# Replacements in a minibinder against Protein S100-A15A

Target, Protein S100-A15A from Boreoeutheria: MPDTPVEDSLFQIIHCFHHYAAREGDVETLSLEELKALLLDSVPRFMDTLGRRQPYYITELFRAADKNKDNQICFDEFLYILGKLVKDYHLQFHRQLCAHYCVQHSLY

Starting binder: DKEITKRLLFNIFKLFAYYIIMGGEMDNPFTEVLREEFPGISREYALFFMLSMAEELLDDEELEELKRTIEEFKRRRS

Co-folded model of the target and the binder:
Amino acid sequence: MPDTPVEDSLFQIIHCFHHYAAREGDVETLSLEELKALLLDSVPRFMDTLGRRQPYYITELFRAADKNKDNQICFDEFLYILGKLVKDYHLQFHRQLCAHYCVQHSLY
Amino acid sequence: DKEITKRLLFNIFKLFAYYIIMGGEMDNPFTEVLREEFPGISREYALFFMLSMAEELLDDEELEELKRTIEEFKRRRS
Repeated sequence: MPDTPVEDSLFQIIHCFHHYAAREGDVETLSLEELKALLLDSVPRFMDTLGRRQPYYITELFRAADKNKDNQICFDEFLYILGKLVKDYHLQFHRQLCAHYCVQHSLY
Repeated sequence: DKEITKRLLFNIFKLFAYYIIMGGEMDNPFTEVLREEFPGISREYALFFMLSMAEELLDDEELEELKRTIEEFKRRRS
């Protein structure tokens, strides 16, 4: 097993998380501002698209992921945020993609 | 730092693809989010949606690397 692509991806995601979390405050968690900076640097088109349609989208996503309401995001909560972000962006195209293939099974 | 963040999406998609293809775990963050919105979605549809997103967001080199990695995961599963 020369490559462990999952381990490599996890390490790089963890590294990115800690790079931003270490900026201020608790170095093991992200504040809202650190999360915003990470996302603006990583997925600027995503932020531009969603921010135009849903003001405060990242703030609401942060609040939903902050389950213990300490205004900090641990790594597990960060993974939830990433999954939700990908899903929400994809949802804007989901009905178009699904319509071409699933029209005969339509739920419309 | 742009170098650190430049590959973040790529690594997210690779991890997501792994869980879609290889996952027997019900409670990981990526599959939990996916099933919450799309109960009963097939693995093939989940990969299709993910690749549609990757095609929009990744550069050509990252996309080709992701596709190769997905084929490797499929080989290991079978």

All structures and outcomes here are computed predictions, not measurements of binding.

## Y18H/F30D

The starting binder has no reliably predicted placement, so its contacts are unknown. What happens when its aromatic Y18 in helix 1 and F30 in helix 2 become histidine and aspartate?

Result: The modelled interaction gets weaker. The placement stays uncertain, so contacts cannot explain why, and the starting design remains the current lead.

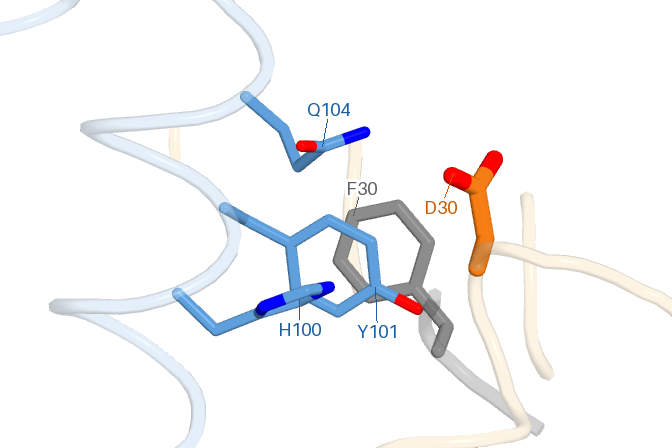
F30D near target H100, Y101 and Q104, with the old binder laid onto the new pose; the old side chain is gray, the new one orange and target residues blue. Each close-up shows one of several predicted models, with close polar atoms joined by dashes; the description keeps to bonds found in a majority of the models.

## L9A/N11A

Binder L9 and N11, in helix 1, also have no known partners. What does shortening both to alanine do?

Result: This candidate has a weaker modelled interaction and is dropped. It too lacks a dependable pose, and the two effects cannot be separated.

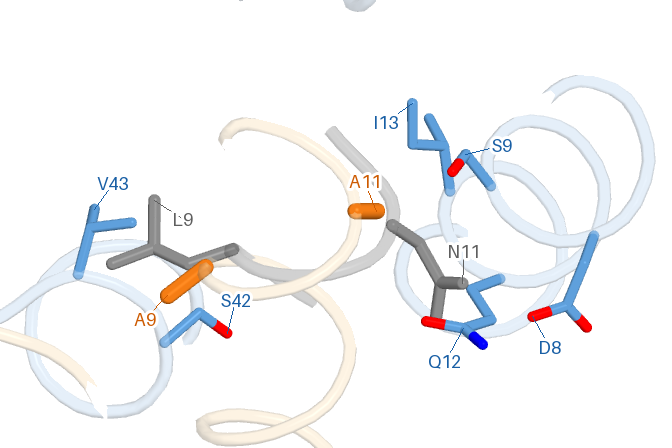
L9A/N11A with target D8, S9, Q12, I13, S42 and V43.

## L8A

How does the binder respond when L8 in helix 1, its contacts likewise unknown, becomes alanine?

Result: The modelled interaction weakens, and L8 stays. Losing hydrophobic surface may matter, but no trustworthy pose supports that inference.

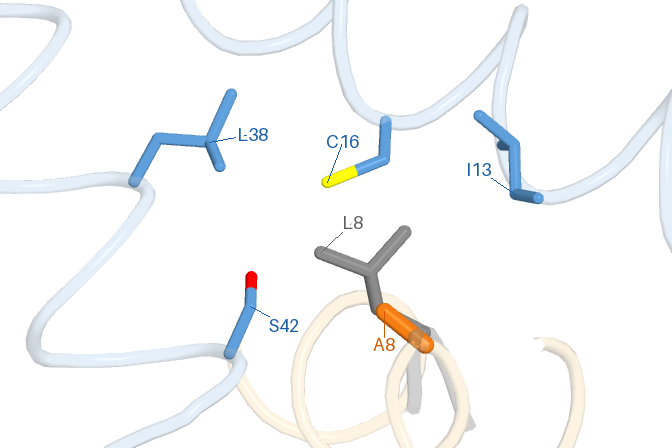
L8A with target I13, C16, L38 and S42.

## S52F

Binder S52 is a small polar residue in helix 3 with no established contacts. What follows from making it phenylalanine?

Result: The modelled interaction gets much stronger, and this candidate becomes the current lead. The binder now has a well-defined pose, with F52 against target Y89, F93 and L97. The ring probably anchors it by covering a hydrophobic patch that serine is too small to fill.

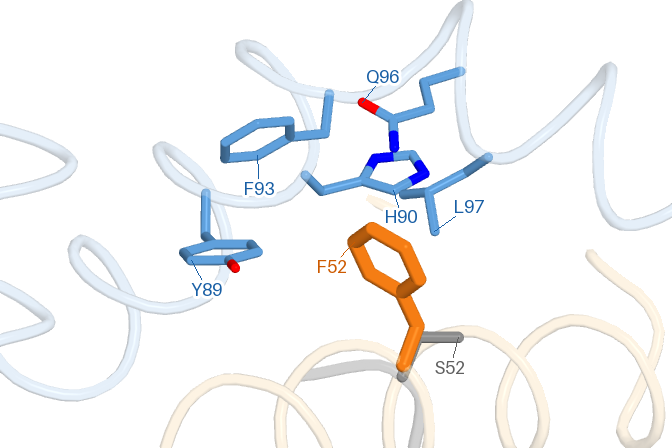
S52F with target Y89, H90, F93, Q96 and L97.

## E37K

In helix 2, binder E37 lies against target K87 and L91 and hydrogen-bonds to H90. What if lysine reverses its charge?

Result: A much weaker modelled interaction follows, so E37 stays. The pose becomes uncertain again. Lysine probably forfeits the hydrogen bond and brings an unfavorable positive charge close to target K87.

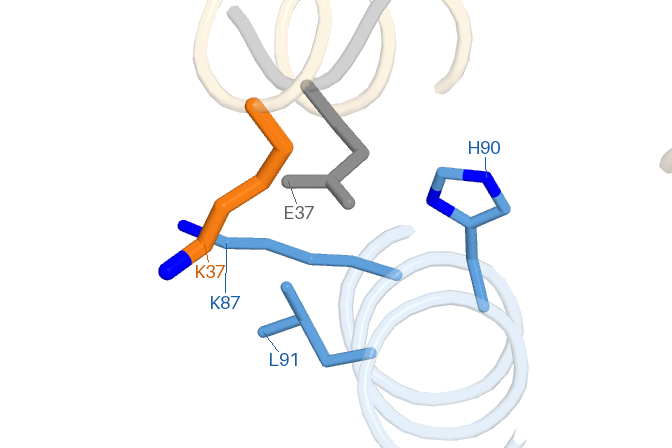
E37K with target K87, H90 and L91, the variant laid onto the earlier design's pose.

## L9T/F13L

In helix 1, binder L9 touches target V43 and F46, while F13 has no consistent target partner. How do the smaller threonine and leucine fare?

Result: The modelled interaction becomes much stronger, making S52F/L9T/F13L the current lead. T9 keeps only F46, and L13 still has no regular contact. Binder I4, T5 and L8 gain target Q12, C16 and V43, respectively, while binder E56 loses a backbone hydrogen bond to target R45. Less bulk may let helix 1 settle more closely, though neither replacement can be credited alone.

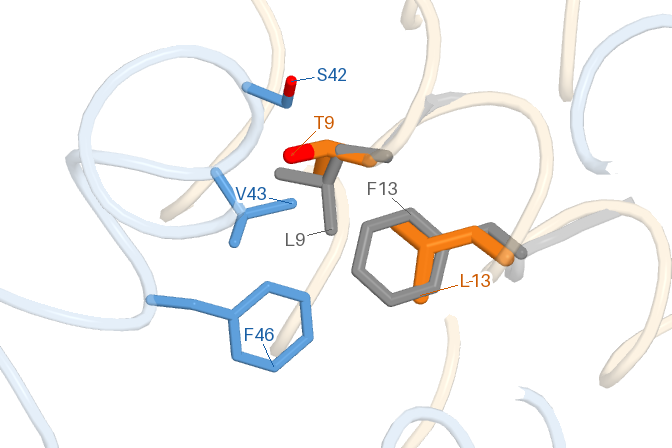
L9T/F13L with target S42, V43 and F46.

## F49L

Binder F49, in helix 3, rests on target Y89 and H90. Can leucine take the ring's place?

Result: The modelled interaction gets weaker, and F49 is retained. L49 touches target H90, F93 and H94 but leaves Y89. Helix 1 gains contacts with target S42, V86 and H90 while losing some with Q12, I13 and C16. The aromatic ring may help hold the whole binder in position.

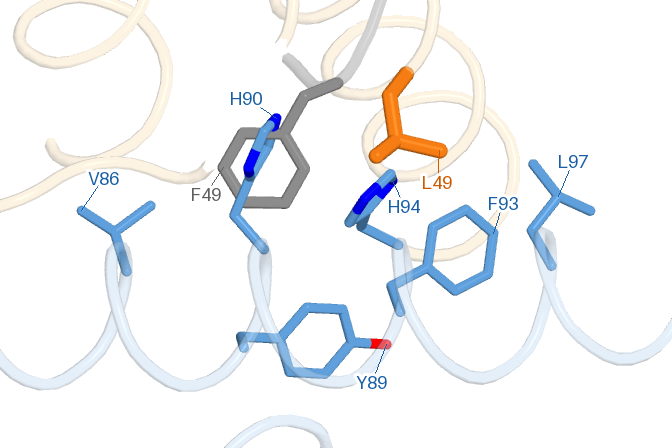
F49L with target V86, Y89, H90, F93, H94 and L97.

## T5K

Binder T5, early in helix 1, meets target C16 and Y20. What does a long, positively charged lysine do here?

Result: The modelled interaction is essentially unchanged, and the current lead stands. K5 touches target S42 instead, suggesting that the threonine's particular contacts are replaceable.

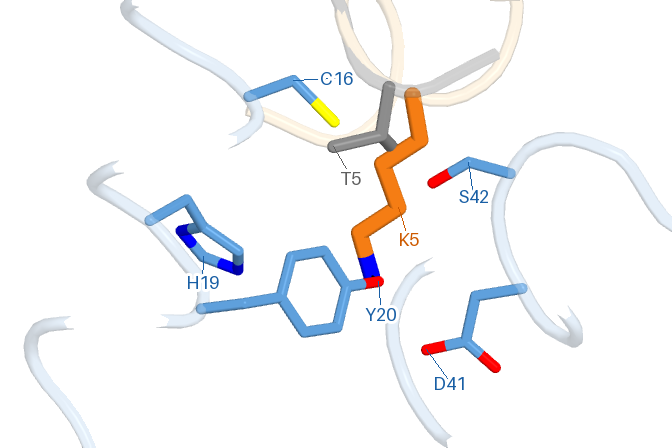
T5K with target C16, H19, Y20, D41 and S42.

## T5K/L8F

Binder L8 sits among target I13, S42, V43 and L82, a helical turn from T5 and its partners C16 and Y20. What if L8 becomes phenylalanine while T5 becomes lysine?

Result: This pair makes the modelled interaction much weaker and is discarded. F8 keeps leucine's partners and adds target C16, L38 and F78. K5 hydrogen-bonds to target Y20 and touches D41, and binder E56 regains its backbone bond to target R45. These added contacts do not explain the decline, though two enlarged neighbors might crowd the interface.

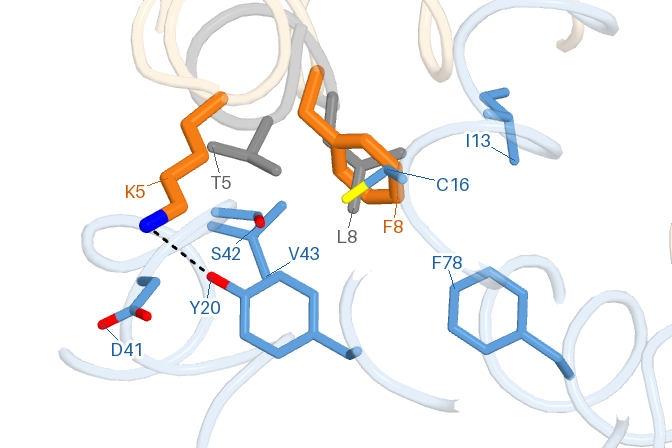
T5K/L8F with target I13, C16, Y20, D41, S42, V43 and F78.

## N11R/L57I

Binder N11 hydrogen-bonds to target S9 and Q12 and touches I13. In helix 3, binder L57 lies against target R45, F46 and Y89. What comes of arginine and isoleucine at these positions?

Result: The modelled interaction weakens sharply, so neither is kept. R11 forms a salt bridge with target D8 and still touches S9 and Q12, but loses the hydrogen bonds. I57 keeps leucine's partners. Binder K14 loses its bond to the target P5 backbone, while binder F52 and M53 lose target Y89 and V86, respectively. Disrupted hydrogen bonding is a plausible cause, but isoleucine's different shape could also contribute.

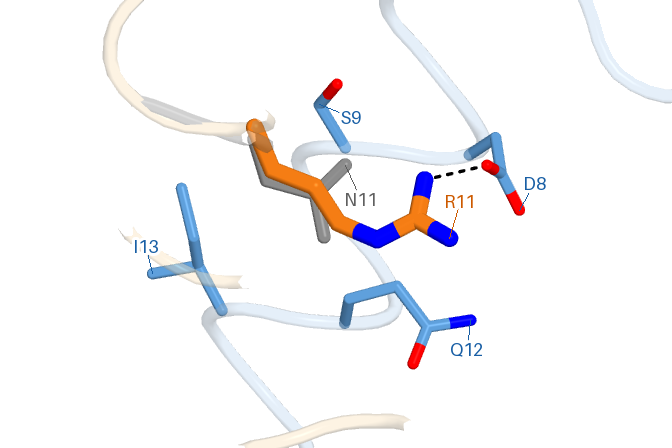
N11R with target D8, S9, Q12 and I13.

## L8F

What happens when binder L8, amid target I13, S42, V43 and L82, becomes phenylalanine with T5 left in place?

Result: The modelled interaction holds about steady, and L8 stays. F8 adds target C16 and F78, while binder I4 shifts from target Q12 to H19, and binder T5 from target C16 toward D41 and S42. The pocket seems to accept a ring if nearby residues adjust. Since T5K and L8F are each tolerated, their joint penalty apparently comes from combining them.

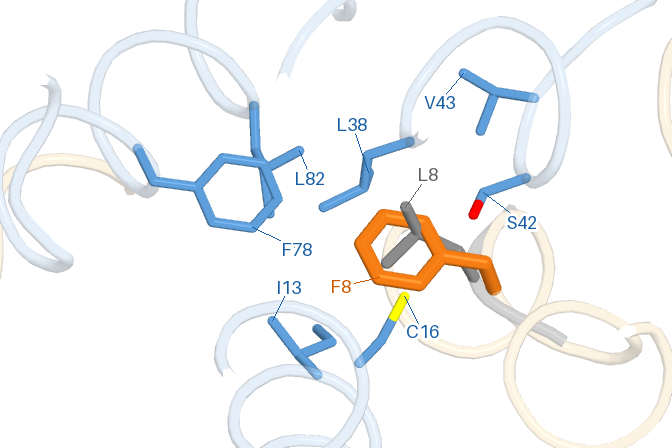
L8F with target I13, C16, L38, S42, V43, F78 and L82.

## T69I

Binder T69, in helix 4, makes no lasting contact with the target. Does a more hydrophobic isoleucine change anything?

Result: There is little change in the modelled interaction, and the replacement is not adopted. I69 also finds no steady partner, which probably explains this. A new salt bridge between binder K14 and target D8 brings no evident benefit.

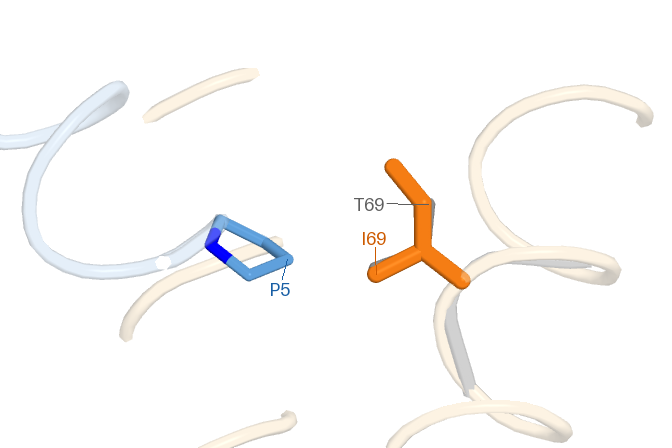
T69I with target P5.

## N28E

Binder N28, in the loop before helix 2, touches target L79. How does glutamate do there?

Result: The modelled interaction gets weaker, so N28 remains. E28 loses the contact. A charged side chain may suit this hydrophobic neighbor poorly, or the loop may prefer asparagine's backbone geometry.

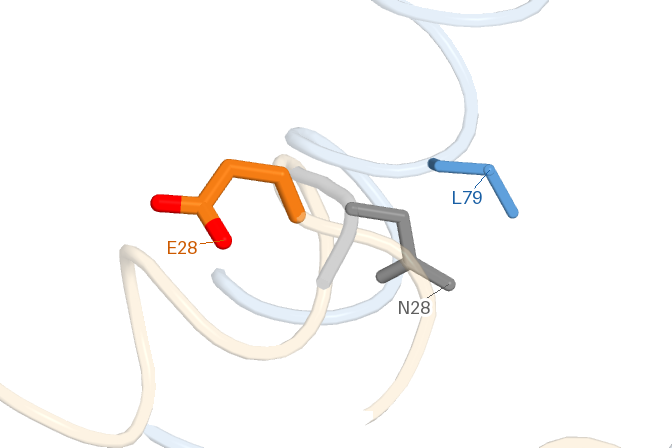
N28E with target L79.

## F48L

Binder F48, in helix 3, has no persistent target contact. What is the effect of leucine?

Result: The modelled interaction stays about the same, as does the current lead. L48 reaches target F93 and binder F52 adds target Q96, but these contacts at the patch's edge seem to contribute little.

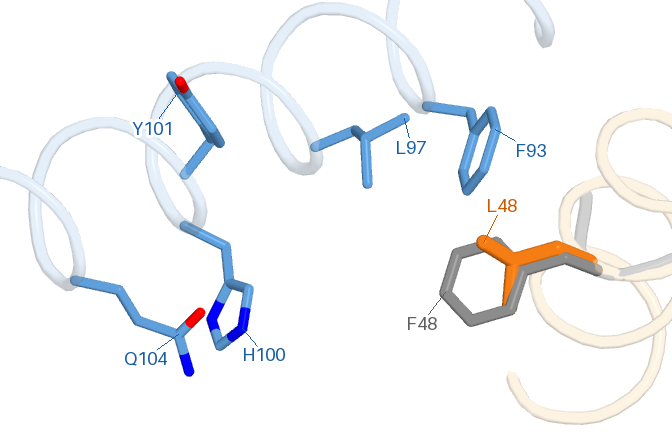
F48L with target F93, L97, H100, Y101 and Q104.

## L58H

Just past helix 3, binder L58 only grazes target R45. What if it becomes histidine?

Result: A weaker modelled interaction leaves L58 in place. H58 has no regular target partner, binder T5 trades target C16 for S42, and binder K14 loses its bond to the target P5 backbone. The small local loss explains little; leucine may instead support the binder's own fold.

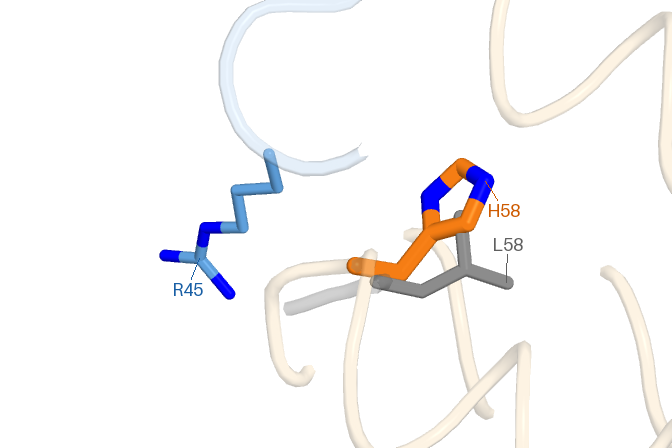
L58H with target R45.

## T9A/F52S

Binder T9 touches target F46, and binder F52 covers target Y89 and F93. What happens when they shrink to alanine and serine?

Result: The modelled interaction gets much weaker, and both are rejected. A9 only brushes target S42, V43 and F46, while S52 keeps F93 but loses Y89. Binder I4 and T5 lose target Q12 and C16, and binder Y45 loses its hydrogen bond to target H90. New contacts, including binder K14's salt bridge to target D8, do not compensate. Given the earlier effect of S52F, removing the ring is probably a major cause, though T9A may contribute.

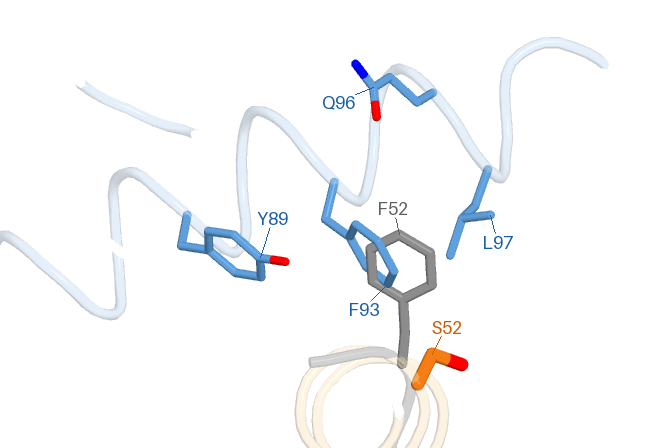
F52S with target Y89, F93, Q96 and L97.

## The final design

The best design carries L9T/F13L/S52F, with a confidently predicted interface and a much stronger modelled interaction than the start.

Final binder: DKEITKRLTFNILKLFAYYIIMGGEMDNPFTEVLREEFPGISREYALFFMLFMAEELLDDEELEELKRTIEEFKRRRS

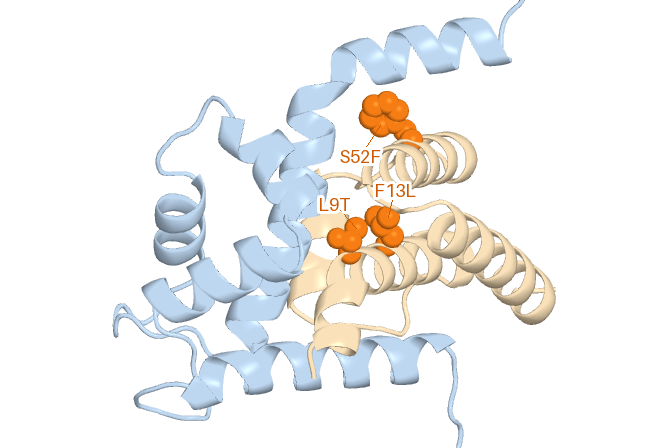
The final complex, with the target pale blue, the binder pale orange and side chains that differ from the start as orange spheres.

## What this target wants from a binder

The predictions favor aromatic side chains at binder positions 49 and 52, covering target Y89, H90 and F93. They also favor glutamate at binder position 37, beside target K87 and H90. Binder F30, V33, L34, M53 and L57 extend the hydrophobic interface across target L79 to Y89, although none is tested alone.

In binder helix 1, the predictions favor leucine or phenylalanine at position 8, facing target I13, V43 and L82, and T9 paired with L13. Binder N11 and K14 supply hydrogen bonds around target P5, S9 and Q12, while binder N28 and L58 are preferred to the alternatives tried.

The predictions argue against lysine at binder position 37, smaller side chains at 49 or 52, and the pairs T5K/L8F and N11R/L57I. Extra contacts or a new salt bridge do not by themselves ensure stronger predicted binding.